Side-chain replacements in a minibinder against a Demequina copper(I)-binding protein

The starting design was a helical minibinder of 68 residues, modelled with its third helix lying across the β-strands and adjoining loops of its target, a copper(I)-binding protein from Demequina. Every structure and outcome described here was computed, and no binding was measured.

Target sequence: MKLTARAIPLAAVAVLATGCSAVNPITTQQAYDASDGVSIEIGEVTGLNLLVITEAEGAPAVLTGSLRNAGDEDATVAASVDGASIVTVEIPAGQTVRLGGEEGETHVTGTSTAAPGLLQEVILQTQDQGQIVESVPVLDGTLPEYAPELDNL

Starting binder sequence: SYEALYREYRRRVERAGPYATPEEREQLESFLRKMREGDAPFSERDQREFELLADFIENRKERALAAQ

Predicted starting complex, target first:
């Protein structure tokens, strides 16, 4: 059997960047369906909708989102916004702990070396998994849901 | 033993110290004070938190040395 024609499938993987970041105001993407932040897994704990909120490059910053423990044992995660300091967060087995916010019990603060609109490397660490370094989006709180985060800095 | 754990933790603090921020150094010393002077026992949670902080600083040290 011999070769036959080929299609040249150009998947442009047109990617994320299909230009489409916003044909319309974000409303068509449903802010509730699309997360502004990122998810990061470390062992049985998952950081959900993680974002760094700060007013400016070099200003105080807070990590927002939540940490969910899908495991059967309590977990302790050390988190750092800037690599210069950590906060340890206890997440009971099967529970989710909210980060940041006035109602949030745990404030992971530091300094953002990245400006709003860019990415900040954030560190998560556990005894079992060691250290994970991931890029997390930085926002300045112009959206109403994030403006209160700045009040706790 | 408890005393042996204290001596091991003291050594970790001394070795990590040059790479710790002043706040981190105080946090580590606070754990050591709790071990010796605290009214409450040094719990398993205290051990985990100390070790996570020490590991964090030690990772910074390793990166600094690798960059030399």
């Amino acid at each position: 059997m011999k070769l036959t024609a080929r299609a040249i499938p150009l998947a442009a993987v047109a990617v994320l960047a299909t230009g489409c970041s916003a044909v319309n105001p974000i409303t068509t993407q449903q802010a509730y369906d699309a997360s502004d932040g990122v998810s990061i897994e470390i062992g049985e704990v998952t950081g959900l909708n993680l974002l760094v909120i700060t007013e400016a490059e070099g200003a105080p910053a807070v990590l927002t989102g939540s940490l969910r423990n899908a495991g059967d044992e309590d977990a302790t995660v050390a988190a750092s916004v800037d690599g210069a300091s950590i906060v340890t967060v206890e997440i009971p087995a099967g529970q989710t702990v909210r980060l940041g916010g006035e109602e949030g019990e745990t404030h992971v603060t530091g300094t953002s070396t990245a400006a709003p609109g860019l990415l900040q490397e954030v560190i998560l660490q556990t005894q079992d998994q060691g250290q994970i370094v991931e890029s997390v989006p930085v926002l300045d709180g112009t959206l109403p849901e994030y403006a209160p985060e700045l009040d706790n800095l | 033993s408890y005393e042996a754990l204290y001596r091991e933790y003291r050594r970790r603090v001394e070795r990590a110290g040059p790479y710790a921020t002043p706040e981190e150094r105080e946090q580590l010393e606070s754990f050591l004070r709790k071990m010796r002077e605290g009214d409450a026992p040094f719990s398993e949670r205290d051990q985990r938190e100390f070790e996570l902080l020490a590991d964090f600083i030690e990772n910074r040290k390793e990166r600094a040395l690798a960059a030399q």

At one end of helix 3, binder R45 and R48 formed salt bridges with target E90, which also lay close to the like charge of binder E49. In the middle, binder L52 rested on the strands around target T76, while binder L53 and F56 met the loop carrying target I86. At the far end, binder N59 and R63 reached target Q131. Each round applied one or more replacements to the best design so far, called the incumbent, and was judged against it.

1. R48Y, in helix 3, was predicted to be strongly deleterious. The arginine had formed a salt bridge with target E90, hydrogen-bonded to target T76 and lain against target Q127. With tyrosine there, the binder could not be placed reliably. Tyrosine has neither the charge nor the flexible reach of arginine, which probably makes it a poor partner for this acidic, polar patch. The starting design remained the incumbent.

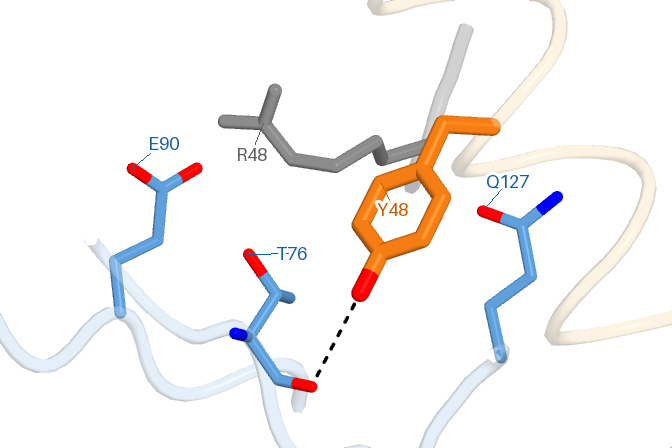
R48Y beside target T76, E90 and Q127, with the old side chain in gray, the new one in orange and target residues in blue. Here and below, any dashes link polar atoms that lie close in one sampled model; the text counts only contacts that most of the models share.

2. With F56Y, further along helix 3, the design was predicted to bind much more weakly, and phenylalanine was retained. Its ring had sat among target S80, G83, S85, I86 and I123, whereas the variant had no dependable binding position. Tyrosine adds only a hydroxyl, so the site may lack either room for that group or a partner to make up for the water it sheds on burial.

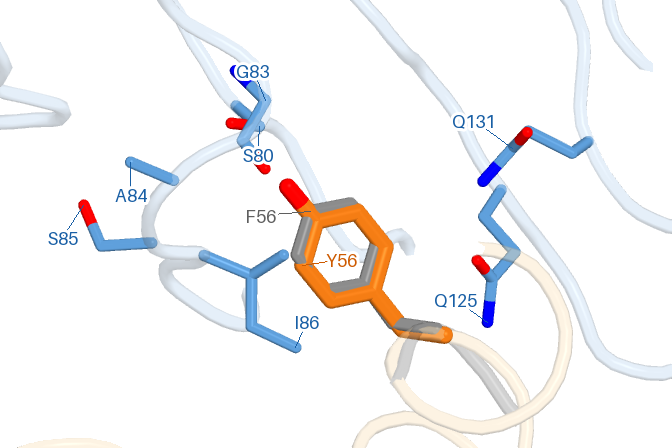
F56Y, overlaid on the incumbent's pose, near target S80, G83, S85 and I86.

3. The modelled interface deteriorated with L53Y, also in helix 3, and the replacement was dropped. Leucine had made a hydrophobic contact with target I86, and the tyrosine variant's placement was uncertain. A long, rigid ring with a polar tip may fit beside that isoleucine less easily than a compact aliphatic chain does.

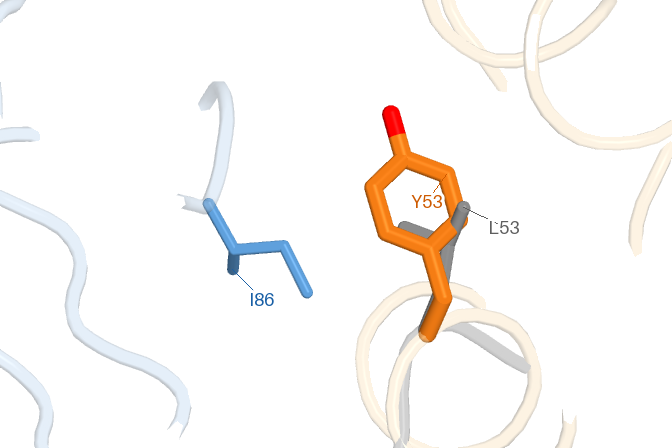
L53Y, overlaid on the incumbent's pose, next to target I86.

4. T21S, in a binder loop, was predicted to be beneficial, and this variant became the incumbent. Neither threonine nor serine kept a steady contact with the target, so the contacts do not explain the gain. Serine retains the hydroxyl while losing a methyl group, which might let the loop settle differently.

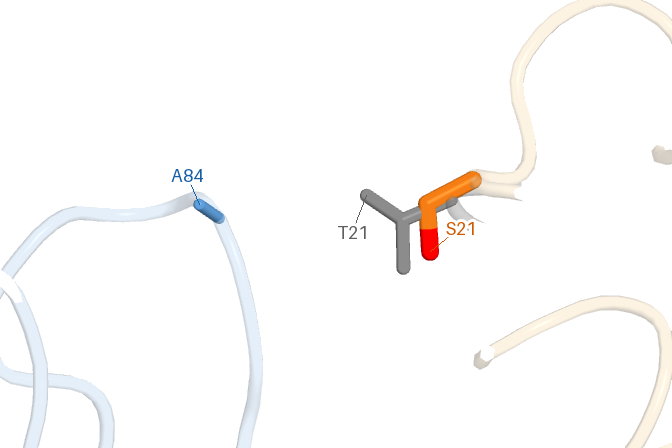
T21S, shown with target A84.

5. The helix 3 pair L52A and R63K made the modelled interface deteriorate sharply and was discarded. Binder L52 had covered target T76, A78, Q125, T126 and Q127, with a backbone hydrogen bond to Q125, while binder R63 only grazed target I123, Q131 and V133 in the incumbent. No trustworthy arrangement emerged for the variant. Lost packing at position 52 seems a likelier cause than the exchange of one peripheral positive charge for another, but the two were not tested apart.

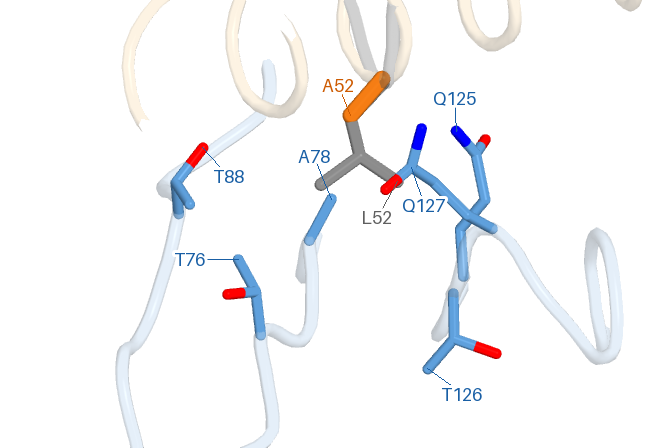
L52A, superimposed on the incumbent, facing target T76, A78 and Q125 to Q127.

6. A design carrying both L52H and F56Y was predicted to bind far more weakly, leaving the incumbent unchanged. Binder L52 on the strands and F56 against the target's I86 loop had formed the nonpolar middle of the interface, and the variant could not be docked with confidence. Both replacements put polar atoms into that region. Because F56Y had been strongly deleterious alone, this round says little about histidine itself.

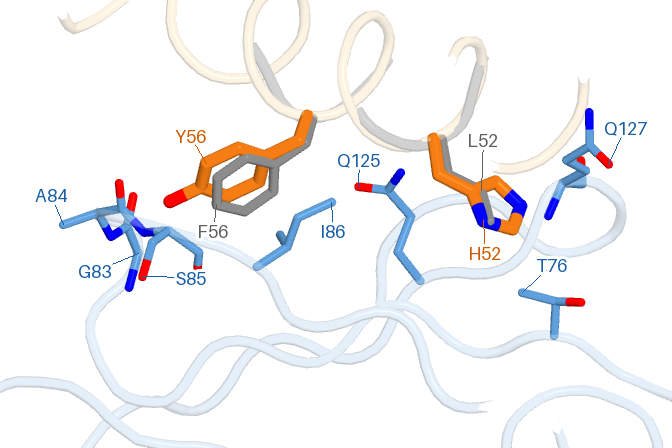
L52H and F56Y, superimposed on the incumbent, with target T76, G83, I86, Q125 and Q127.

7. D55G, in the middle of helix 3, was predicted to be highly deleterious and was not kept. The aspartate had only brushed target Q125, yet the glycine variant had no well-defined place on the target. So light a contact hardly explains the loss. Glycine favors helices poorly, and it may have loosened the stretch that presents binder L52 and F56.

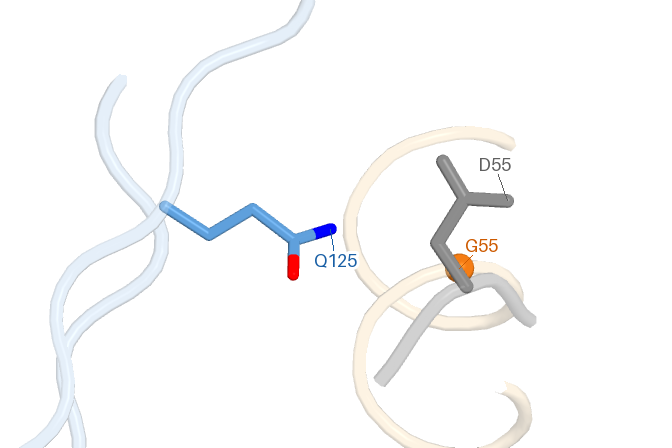
D55G opposite target Q125.

8. The modelled interface deteriorated severely on making F56T, so the incumbent stood. Phenylalanine had spanned the space between target S80, I123 and the loop from G83 to I86, and without it the predicted complex was unreliable. Threonine is short, polar and branched at its β-carbon, so it probably left that space unfilled and may also have suited the helix less well.

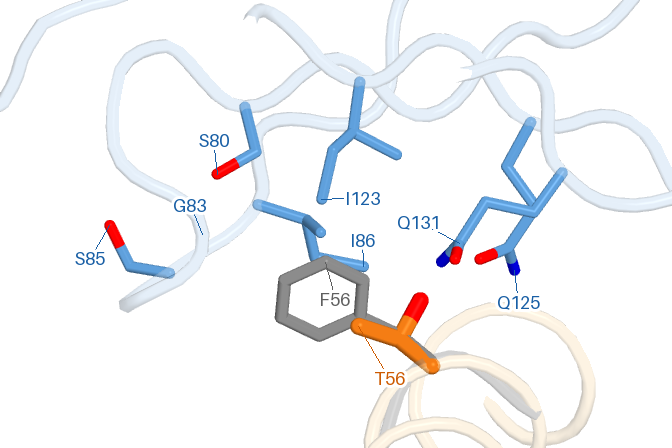
F56T, laid onto the incumbent's pose, among target S80, G83, S85, I86 and I123.

9. R60F, a turn further along helix 3, gave a design predicted to bind much more weakly, and it was set aside. In the incumbent, the arginine hydrogen-bonded to the backbone of target G83. Phenylalanine cannot donate such a bond, and the variant found no convincing position. The exposed backbone of this target loop appears to suit a long polar side chain better than a hydrophobic ring.

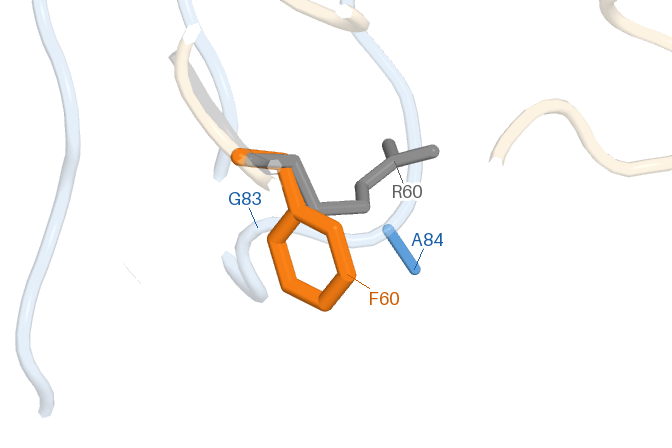
R60F, laid onto the incumbent's pose, beside target G83 and A84.

10. Together, R48W and D55A were predicted to be strongly deleterious, and neither was carried forward. Binder R48 had engaged target T76, E90 and Q127, and binder D55 had skimmed target Q125. How the variant would sit was unclear. As in round 1, an aromatic residue removed the charge that paired with target E90, which could account for the result. Whether helix-friendly alanine is tolerated at position 55 remained open.

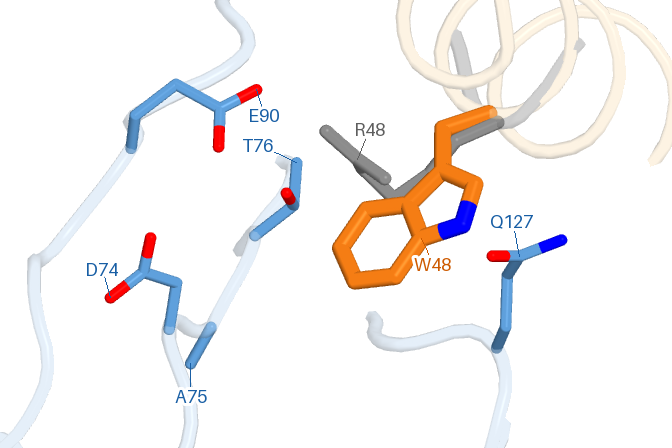
R48W, overlaid on the incumbent's pose, with target D74, T76, E90 and Q127.

11. With Q27R in helix 2 and L52V in helix 3, the design was predicted to bind more tightly and became the incumbent, with T21S retained. Binder Q27 had made no lasting contact, whereas the longer arginine hydrogen-bonded to the backbone of target I86. Valine still covered target T76, A78, T126 and Q127 but gave up leucine's contacts with Q125. Elsewhere, binder R48, E51 and D55 gained packing against target D74, Q127 and Q125 respectively, while binder F56 lost touch with target S85. The new bond from helix 2 and a small resettling of helix 3 may both have helped, and neither replacement can be credited alone.

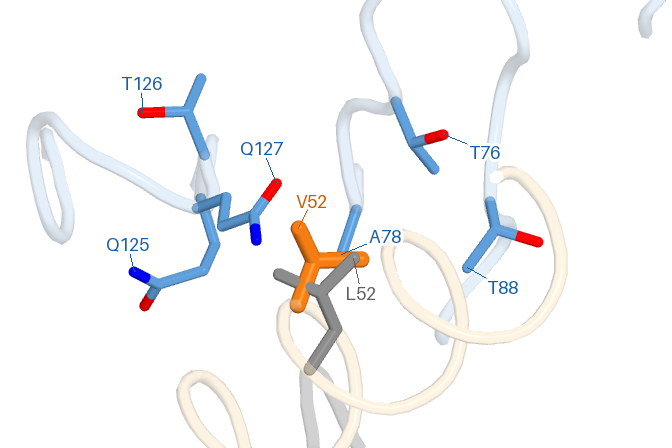
L52V facing target T76, A78, T88 and Q125 to Q127.

12. N59K and R63M, toward the end of helix 3, were jointly predicted to be deleterious and were not adopted. Lysine still lay against target Q131 but lost the asparagine's hydrogen bond to target Q125. Methionine made no persistent contact where arginine had lightly touched target Q131. The bond from binder R27 to the backbone of target I86 also disappeared. A short amide may match these target glutamines better than lysine does, although the two replacements were not separated.

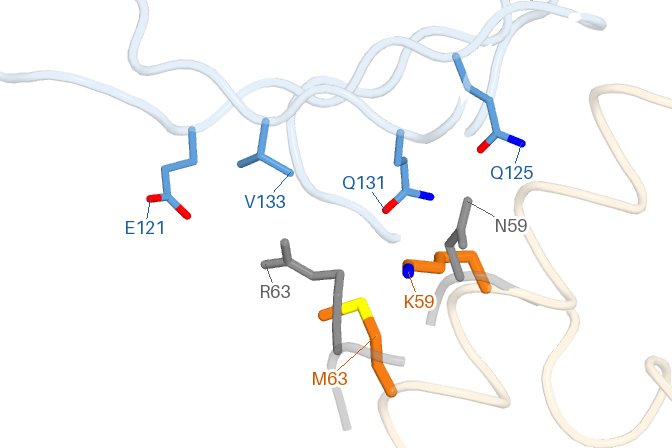
N59K and R63M with target E121, Q125, Q131 and V133.

13. After F56I, the design was predicted to bind far more weakly, and phenylalanine again stayed. In this incumbent the ring touched target S80, G83, I86, I123 and Q125, while the isoleucine variant could not be positioned with any certainty. Hydrophobicity alone was apparently insufficient. Taken with tyrosine and threonine, the result suggests that the site needs the size and flat shape of a ring without a polar tip.

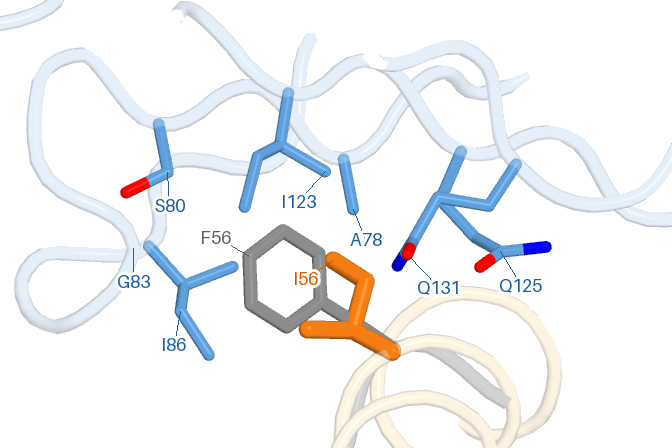
F56I, superimposed on the incumbent, among target S80, G83, I86, I123 and Q125.

14. Combining R45V and V52A in helix 3 caused the modelled interface to deteriorate greatly, and the incumbent was kept. Binder R45 had formed a salt bridge with target E90, and binder V52 had rested on target T76, A78, T126 and Q127. The variant yielded no credible binding arrangement. Lost charge pairing, reduced nonpolar packing or both could be responsible. As in round 5, alanine at position 52 was not tested alone.

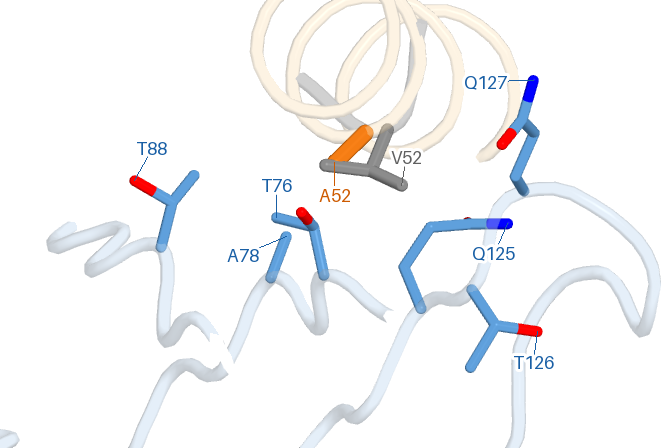
V52A, superimposed on the incumbent, opposite target T76, A78, T126 and Q127.

15. With L53I, the modelled interface improved greatly, and the replacement joined T21S, Q27R and L52V in the incumbent. Leucine had touched only target I86, while isoleucine kept that contact and also reached target T88. Binder E51 ceased to lie against target Q127. Since the two side chains are isomers, the gain probably reflects shape: branching nearer the backbone seems to fit the surface between target I86 and T88, where the bulkier tyrosine had fared poorly.

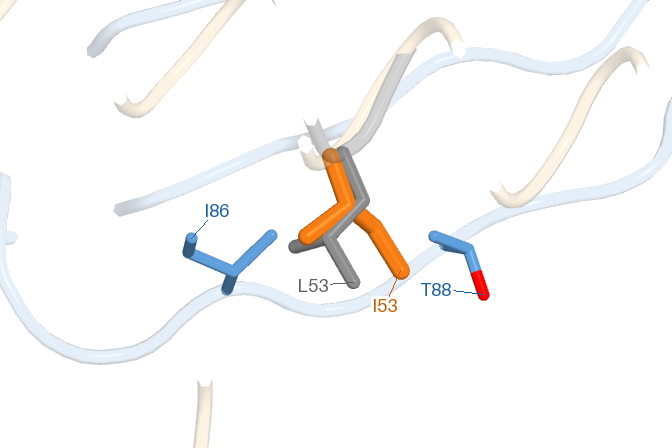
L53I beside target I86 and T88.

16. The helix 2 replacements E24A and R27S were predicted to be highly deleterious as a pair and were rejected. Alanine scarcely reached target I86, against which the glutamate had rested, and serine lost arginine's hydrogen bond to the backbone of that residue. Binder R48 also lost its contact with target D74, and binder R60 its bond to target G83. In exchange, binder S21 bonded to the backbone of target A84, and binder F56 gained packing against target A78 and a backbone hydrogen bond with target Q131. These gains did not compensate, which suggests that one or both long side chains help seat the binder against the loop.

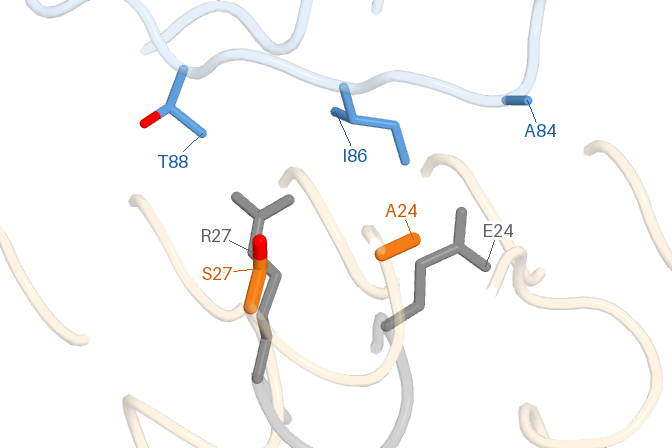
E24A and R27S near target A84, I86 and T88.

17. The variant with E24V and D55G was predicted to bind much more weakly and did not displace the incumbent. Valine preserved the glutamate's contact with target I86, while glycine kept only a trace of the aspartate's packing against target Q125. These modest changes do not readily explain so large a loss. D55G had been strongly deleterious alone in round 7, so a less stable helix 3 is plausible, though E24V may have contributed.

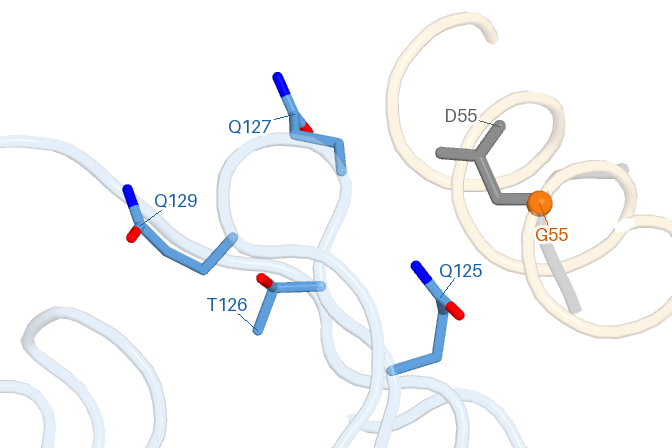
D55G with target Q125, T126, Q127 and Q129.

The best design overall was the incumbent from round 15, which carried T21S, Q27R, L52V and L53I. It was predicted to bind much more tightly than the starting design, and its interface was modelled with confidence.

Final binder sequence: SYEALYREYRRRVERAGPYASPEERERLESFLRKMREGDAPFSERDQREFEVIADFIENRKERALAAQ

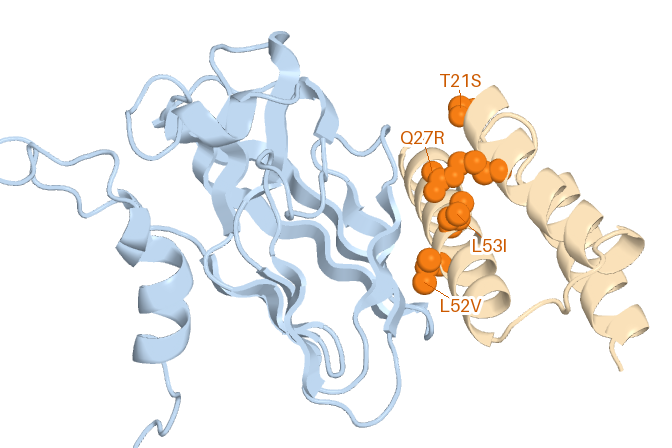
The whole final complex, with the target in pale blue, the binder in pale orange and the side chains that differ from the start as orange spheres.

For this target, the predictions favor a helix with a closely fitted nonpolar middle and polar contacts at both ends. In the middle, they favor phenylalanine at binder position 56, isoleucine at 53 against target I86 and T88, and an aliphatic residue such as valine or leucine at 52 over target T76 and A78. At one end, binder arginines 45 and 48 pair with target E90, with the clearer evidence for 48. At the other, binder R60 bonds to the backbone of target G83, and binder N59 and R63 meet target Q125 and Q131. Long side chains at binder positions 24 and 27 appear to add support around target I86, and serine is favored over threonine at 21 for reasons the contacts do not reveal.

The predictions argue against aromatic residues at binder positions 48, 53 and 60, glycine at 55, and tyrosine, threonine or isoleucine at 56. Alanine or histidine at 52, valine at 45, lysine at 59 and shorter side chains at 24 and 27 also call for caution, although each was seen only alongside another replacement.